Our target is a DUF6881 domain-containing protein from Streptomyces.

Here is its sequence: MERAKFVEYWKVDWLHDFQNEPTRFYSEIGHDGYEVRKIQHYRDGRRLKADEFHESAEIGLSEIPVGAIEDVASQPDFAACLINREEFEQAWQSASWSTGVSGSPSKET

And here is the starting binder: MLILTVKFEPLYKENQPESRLPVRFDVFDENGKLVETVLLKNISIMSVKASGGSIENINESLKEYVEKNIDKFLDRVEEILSKHFGVPVKAKVQ

Predicted structure:
């Protein structure tokens, strides 16, 4: 019997008035509850992404397994829902790695 | 197996991004000597708030988040320390 957990894709909108904080997160949650890819959208139109090899001062993957999406969705300033892989991949393709350091090793931050 | 003790300190400062919250684990040997530090800097504000925290007292909320999830944090810290020292590590909260 296979014990694989499903992969989840999250879209989380964060309602706030901060200038430099993300307003939307996309997350790919692996079988063990760890975040494996992340996208952050900013008020100025930037869209940053990260994976295990490409983290930065602005965006990085959760240090521990994430909880249930329902716990995020219960917060009044978050709107969270599951999305499908296709929507996540489109957001991923439209995002950029953080900083202007193209082609750098993934461990630079 | 190396048995170490740890304590942690939330390090959020008001002029830093709230989407990436930092916690430092200080690591001590059996004699109480500091032998390593581990900085975990990718704790999400959404996770902290989902656990009942608030942005009014973000370092206190971060402390409570780590305490509520201490087993998961120790697993992560043990993984990092085991790679660093080259042997299995068991970490205990001081």

All the structures and binding effects we discuss are computed rather than measured, so they may be mistaken.

## Round 1: R20A

Carrying R20A, the binder is predicted to bind about as well as the parent sequence, our best design so far. In a binder loop, Arg20 hydrogen-bonds to the backbone of target Ser56 and Ala57 and lies along Ala57, Glu58 and Ile59. Alanine only grazes Ala57, while binder Asn42 gains a hydrogen bond to target Glu55. The arginine's contacts seem dispensable, but with no gain, the parent stays.

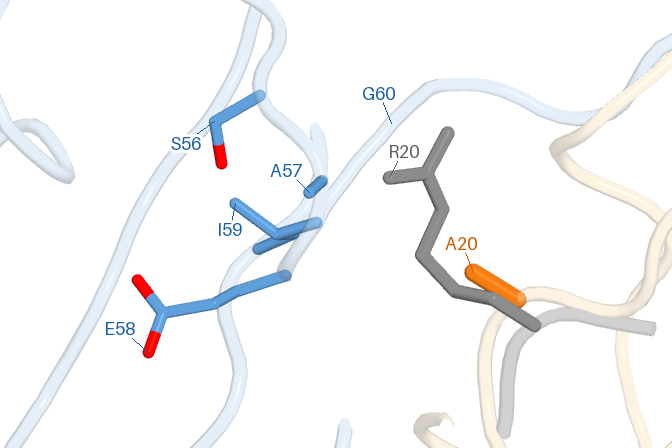
R20A beside target Ser56 through Gly60, with the old side chain in gray, the new one in orange and target residues in blue. Here and below, any dashes link polar atoms that lie close in one sampled model; some don't hold up in repeat predictions, and the text doesn't count them.

## Round 2: S44R

The predicted affinity conferred by S44R exceeds that of the parent sequence. Ser44, in a binder loop, hardly reaches target Lys38. Arginine rests against target Ser62 and Val66 and hydrogen-bonds to the Val66 backbone. That extra reach probably anchors the loop, outweighing a lost contact between binder Ala50 and target Val72. We carry S44R forward.

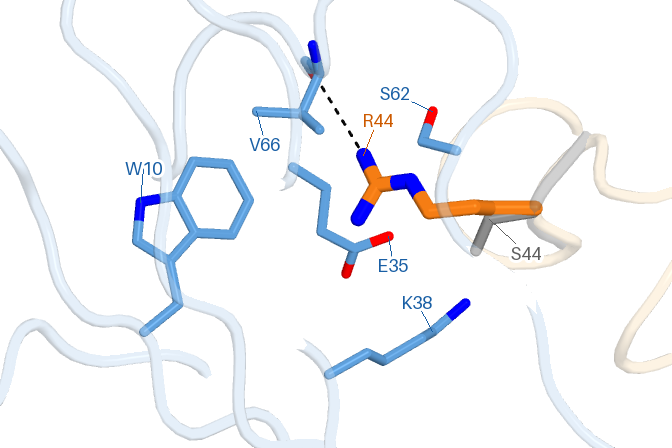
S44R among target Trp10, Glu35, Lys38, Ser62 and Val66.

## Round 3: M46I

For M46I, the model expects binding to hold. Met46, on the binder's first helix, nestles among target Val12, Phe25, Val72 and Phe78. Isoleucine meets the same hydrophobic patch, which may be why it is tolerated, though a backbone hydrogen bond to target Gln75 goes. Elsewhere, binder Arg44 gains a salt bridge to target Glu35, binder Ala50 regains target Val72, and binder Arg76 loses its packing against target Glu63. We keep methionine.

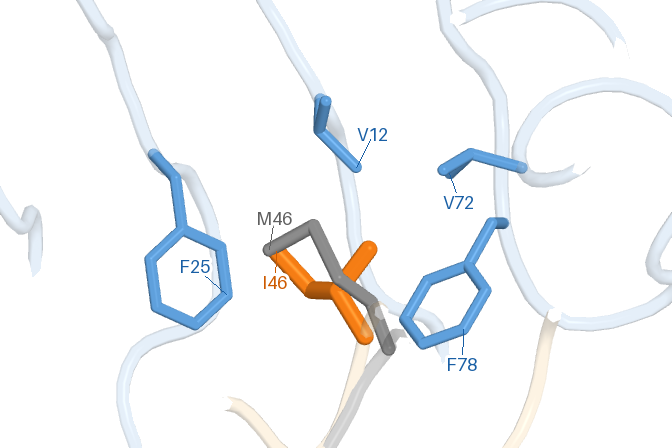
M46I with target Val12, Phe25, Val72 and Phe78.

## Round 4: I43R

When we assess I43R, the binder falls far below the parent sequence in predicted binding. Notice that Ile43, in a binder loop, only brushes target Glu63. With arginine, the model cannot place the binder reliably, so we have no new contacts to interpret. Perhaps isoleucine supports the loop's shape in a way that a long, charged side chain cannot. Ile43 stays.

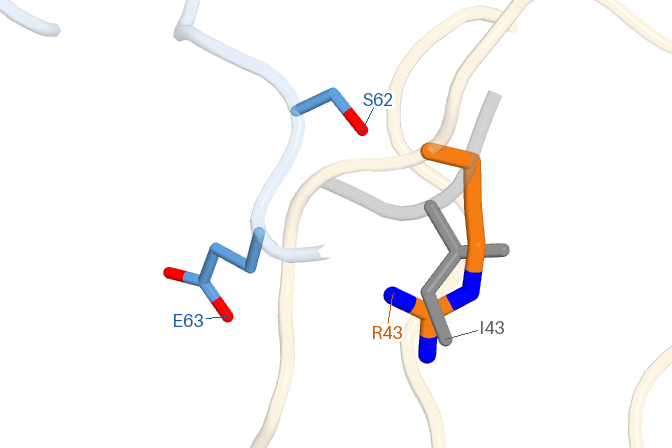
I43R near target Ser62 and Glu63.

## Round 5: N42K

The modeled complex suggests that N42K loosens binding relative to the parent sequence. The binder's loop residue Asn42 sits against target Gly60 and Glu63, hydrogen-bonding to Glu63 through both backbone and side chain. Lysine trades the side-chain bond for a salt bridge to target Glu55. Meanwhile, binder Arg20 and Arg44 lose their bonds to the backbone of target Ser56 and Val66, respectively, and binder Asn69 leaves target Ile64. The new charge pair apparently cannot make up for asparagine's fit, so we keep Asn42.

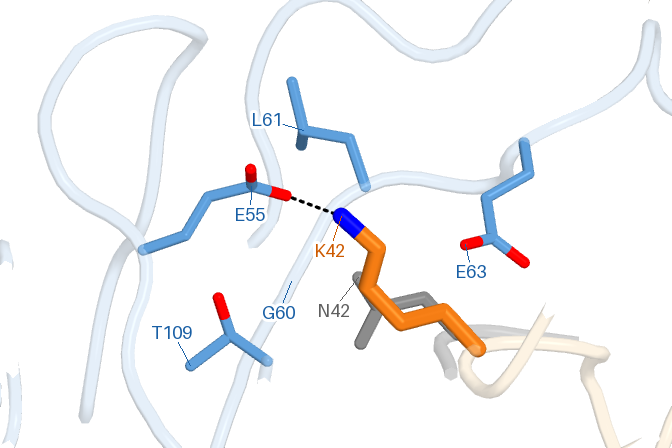
N42K with target Glu55, Gly60, Leu61 and Glu63.

## Round 6: R20K

Carrying R20K, the binder is expected to bind better than the parent sequence. Lysine keeps this loop's contacts with target Ala57 and Glu58, including the bond to the Ala57 backbone, drops the bond to Ser56 and adds contact with Ile59. Binder Asn69 and Lys72 lose touch with target Ile64 and Pro65, respectively. These small exchanges don't clearly explain the gain. R20K joins S44R in the parent.

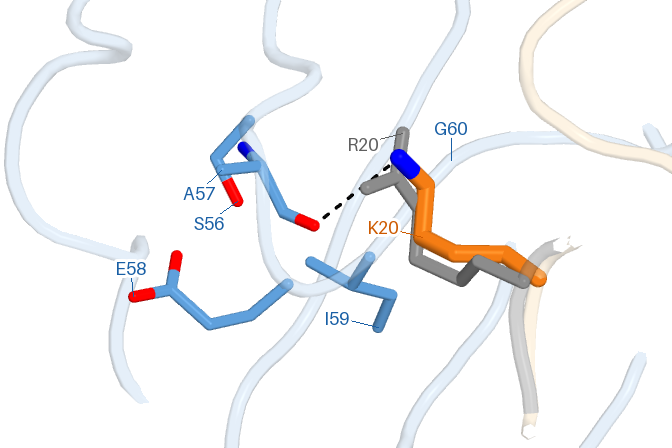
R20K alongside target Ser56 through Gly60.

## Round 7: I43M

The computed affinity with I43M trails that of the parent sequence. Methionine settles against target Glu63, which isoleucine merely skims. Binder Ser19 also gains a hydrogen bond to target Glu21, and binder Ile45 and Asn69 reach target Phe78 and Ile64, respectively. So added contacts are no guide here, and the cost may lie within the binder's own loop. We stay with isoleucine.

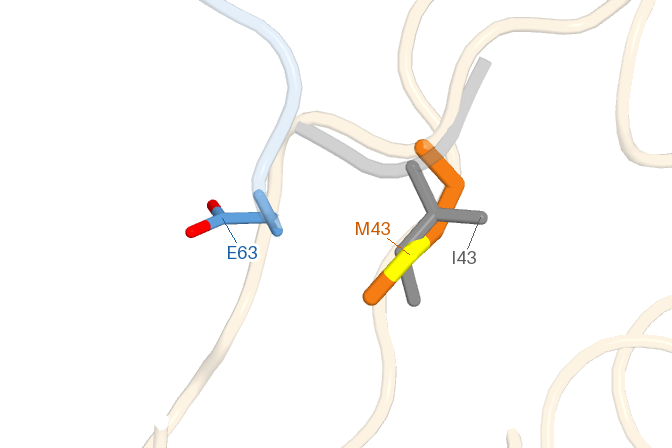
I43M next to target Glu63.

## Round 8: I45V

For I45V, the model expects binding to fall. Ile45, on the binder's first helix, leans on target Trp14. Valine still touches that ring, but it is a carbon shorter and plausibly fills the space less well. Binder Ile55 also loses target Phe18, and binder Arg76 comes near the similarly charged target Lys107, although binder Asn69 regains target Ile64. We keep Ile45.

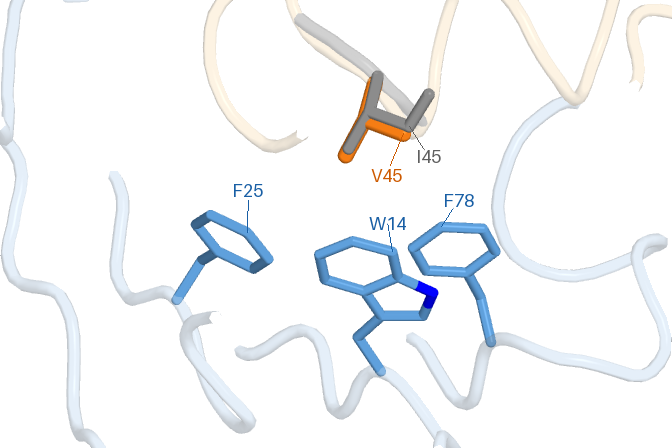
I45V among target Trp14, Phe25 and Phe78.

## Round 9: I43H

We assess I43H, and the binder is predicted to underperform the parent sequence by a wide margin. The faint contact with target Glu63 gives way to faint ones with Lys38 and Ser62, and the binder shifts. Binder Ile45 picks up target Phe25, but binder Lys20, Met46 and Lys49 lose their packing against target Glu58, Val12 and Phe78, respectively. This suggests that Ile43, which we retain, helps position the rest of the interface.

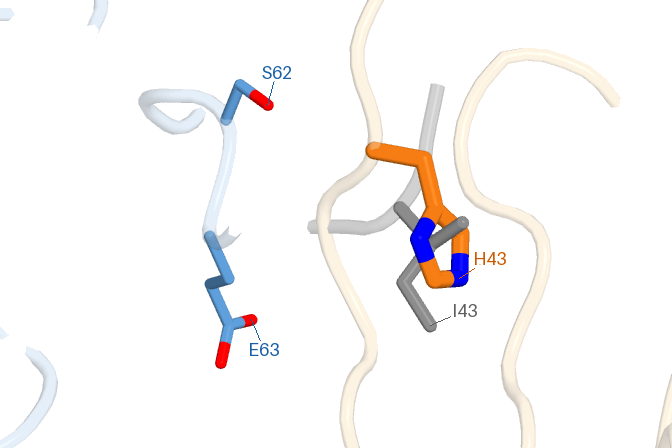
I43H near target Ser62 and Glu63.

## Round 10: E18L

The modeled complex suggests that E18L tightens binding compared with the parent sequence. Glu18, in a binder loop, touches target Phe18 and Glu21 and bonds to Glu21 through its backbone, but this puts negative charges side by side. Leucine preserves the contacts without the charge. Relief of that repulsion is the likely benefit, and a nonpolar side chain should also suit the target's aromatic ring. We carry E18L forward.

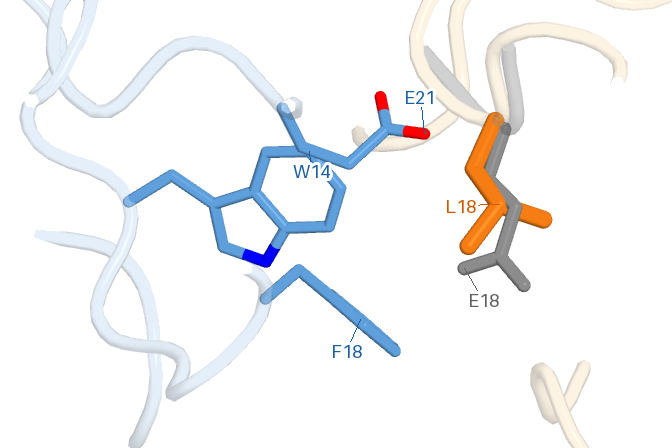
E18L with target Trp14, Phe18 and Glu21.

## Round 11: R76H

Carrying R76H, the binder is predicted to bind much like the parent sequence. Arg76, on the binder's second helix, forms a salt bridge with target Glu63. Histidine stays against that residue and hydrogen-bonds to its backbone instead, while binder Asn42 gains packing and a hydrogen bond at the backbone of target Leu61. These may offset the missing salt bridge. The parent keeps Arg76.

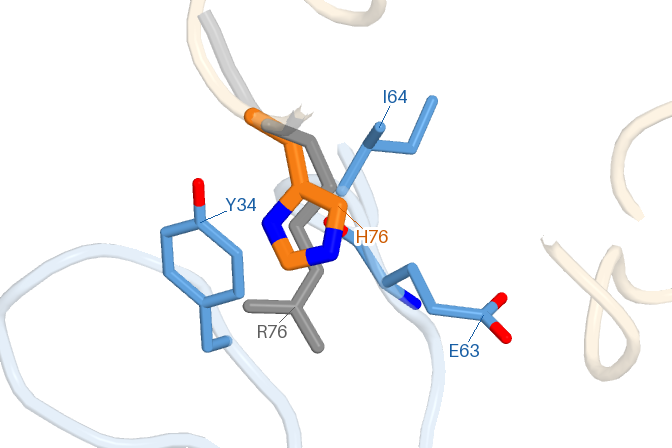
R76H beside target Tyr34, Glu63 and Ile64.

## Round 12: L18F

The expected affinity with L18F roughly equals that of the parent sequence. Like leucine, phenylalanine in this binder loop touches target Phe18 and Glu21 and keeps the backbone bond to Glu21. Binder Asn42 adds a bond to the backbone of target Leu61. The larger side chain seems to offer nothing extra, so Leu18 remains.

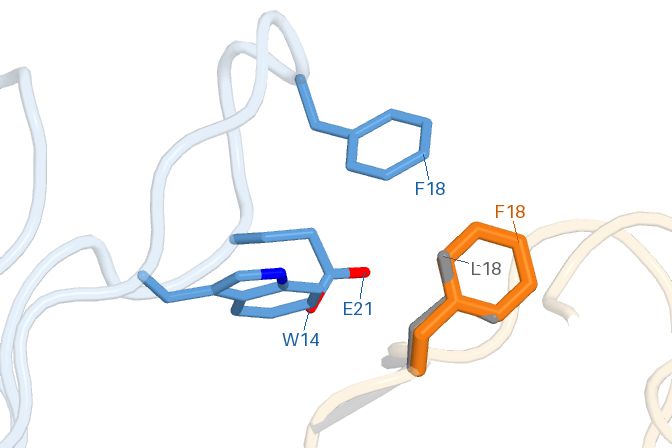
L18F with target Trp14, Phe18 and Glu21.

## Round 13: N42L

For N42L, the model expects binding to fall sharply. In the current parent, Asn42 hydrogen-bonds to target Glu55 and Glu63 and rests against Gly60 and Glu63. Leucine is similar in size, but its side chain cannot form hydrogen bonds, and it touches only target Ile64. The binder moves: its Arg76 also meets Ile64, its Lys20 and Leu40 leave target Glu58 and Glu63, respectively, and its Arg44 loses the bond to target Val66. Asparagine looks like a polar anchor, and we keep it.

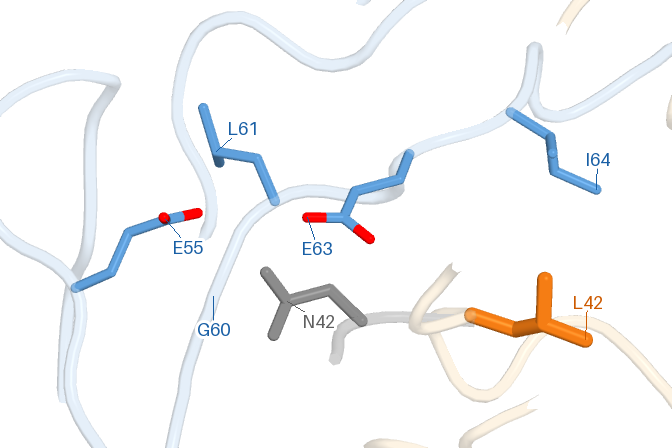
N42L among target Glu55, Gly60, Leu61, Glu63 and Ile64.

## Round 14: K20R

When we assess K20R, predicted binding is on a par with the parent sequence. In this background, either loop residue bonds to the backbone of target Ser56 and Ala57 and lies along Ala57, Glu58 and Ile59. Lysine's earlier advantage may therefore depend on the surrounding sequence, or reflect variation in the predictions. Lys20 stays.

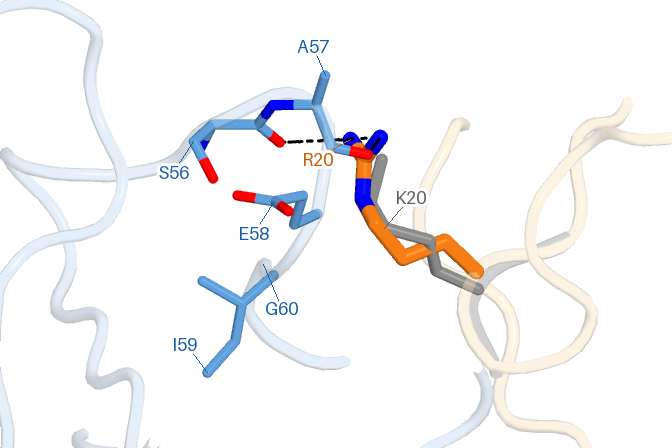
K20R alongside target Ser56 through Gly60.

## Round 15: Y65I

The modeled complex suggests that Y65I greatly loosens binding relative to the parent sequence. Tyr65, on the binder's second helix, lies against target Ile64, whereas isoleucine finds no lasting contact. Binder Lys20 and Arg44 lose their bonds to target Ala57 and Val66, binder Lys49 loses its salt bridge to target Asp77, and Arg44 approaches the positive target Lys38. New contacts with target Trp14 and Pro65 don't compensate. The ring probably braces the wider interface, and we retain Tyr65.

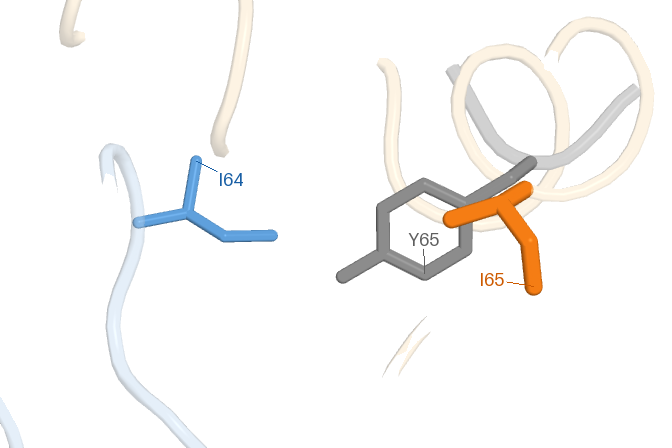
Y65I next to target Ile64.

## Round 16: L18Y

Carrying L18Y, the binder is expected to bind about as well as the parent sequence. Tyrosine preserves the loop's contacts with target Phe18 and Glu21, including the backbone bond. Binder Asn42 gains a bond to target Leu61, while binder Lys20 loses one to target Ala57. This fits the idea that shedding the negative charge matters more here than side-chain shape. We keep leucine.

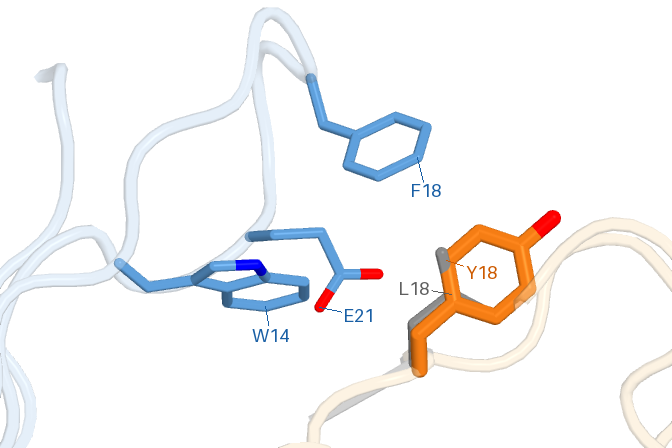
L18Y with target Trp14, Phe18 and Glu21.

## Round 17: K20L

The predicted affinity conferred by K20L is about that of the parent sequence. Leucine gives up lysine's bonds to the backbone of target Ser56 and Ala57 but still touches Glu58 and Ile59. As we saw with alanine, this binder loop position seems to need neither a positive charge nor those hydrogen bonds. The parent is unchanged.

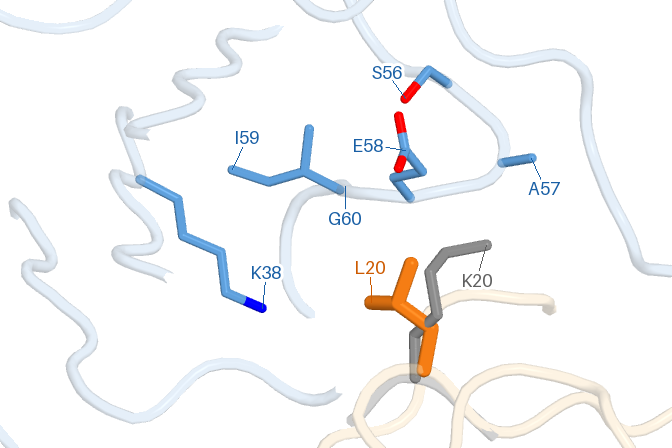
K20L near target Lys38 and Ser56 through Gly60.

## What this target wants

The best design in the series carries E18L, R20K and S44R. It is predicted to bind far better than the start, and its interface is modeled with confidence.

Here is its sequence: MLILTVKFEPLYKENQPLSKLPVRFDVFDENGKLVETVLLKNIRIMSVKASGGSIENINESLKEYVEKNIDKFLDRVEEILSKHFGVPVKAKVQ

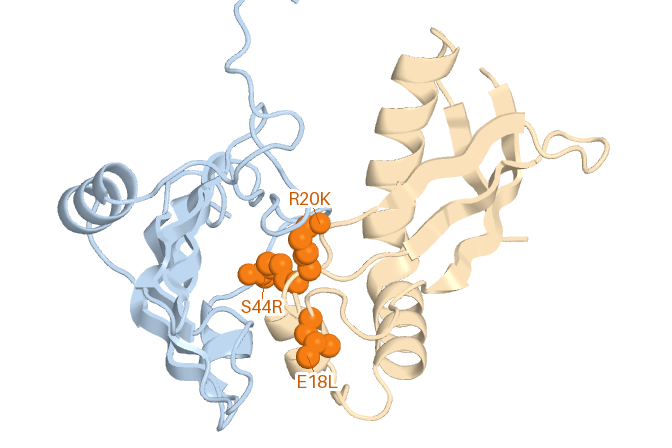
The whole final complex, with the target in pale blue, the binder in pale orange and the side chains that differ from the start as orange spheres.

So what should we take away? The predictions favor a close fit around the target loop from Glu55 to Val66. On the binder, that means a compact amide, Asn42, bonding to target Glu55 and Glu63; a long Arg44 reaching the backbone of target Val66; and an aromatic Tyr65 against target Ile64. They also favor isoleucine at binder position 43, apparently for structural support.

On the binder's first helix, the predictions favor hydrophobic side chains: isoleucine over valine at 45, against target Trp14, and methionine or isoleucine at 46, facing target Val12, Phe25, Val72 and Phe78. At binder position 18, leucine, phenylalanine and tyrosine serve about equally. Position 20 is forgiving, with lysine ahead in just one comparison, and position 76 accepts arginine or histidine.

Finally, the predictions tell us to avoid a negative charge beside target Glu21 and, on the binder, lysine or leucine at 42, arginine, histidine or methionine at 43, a shorter side chain at 45, and trading the ring at 65 for isoleucine.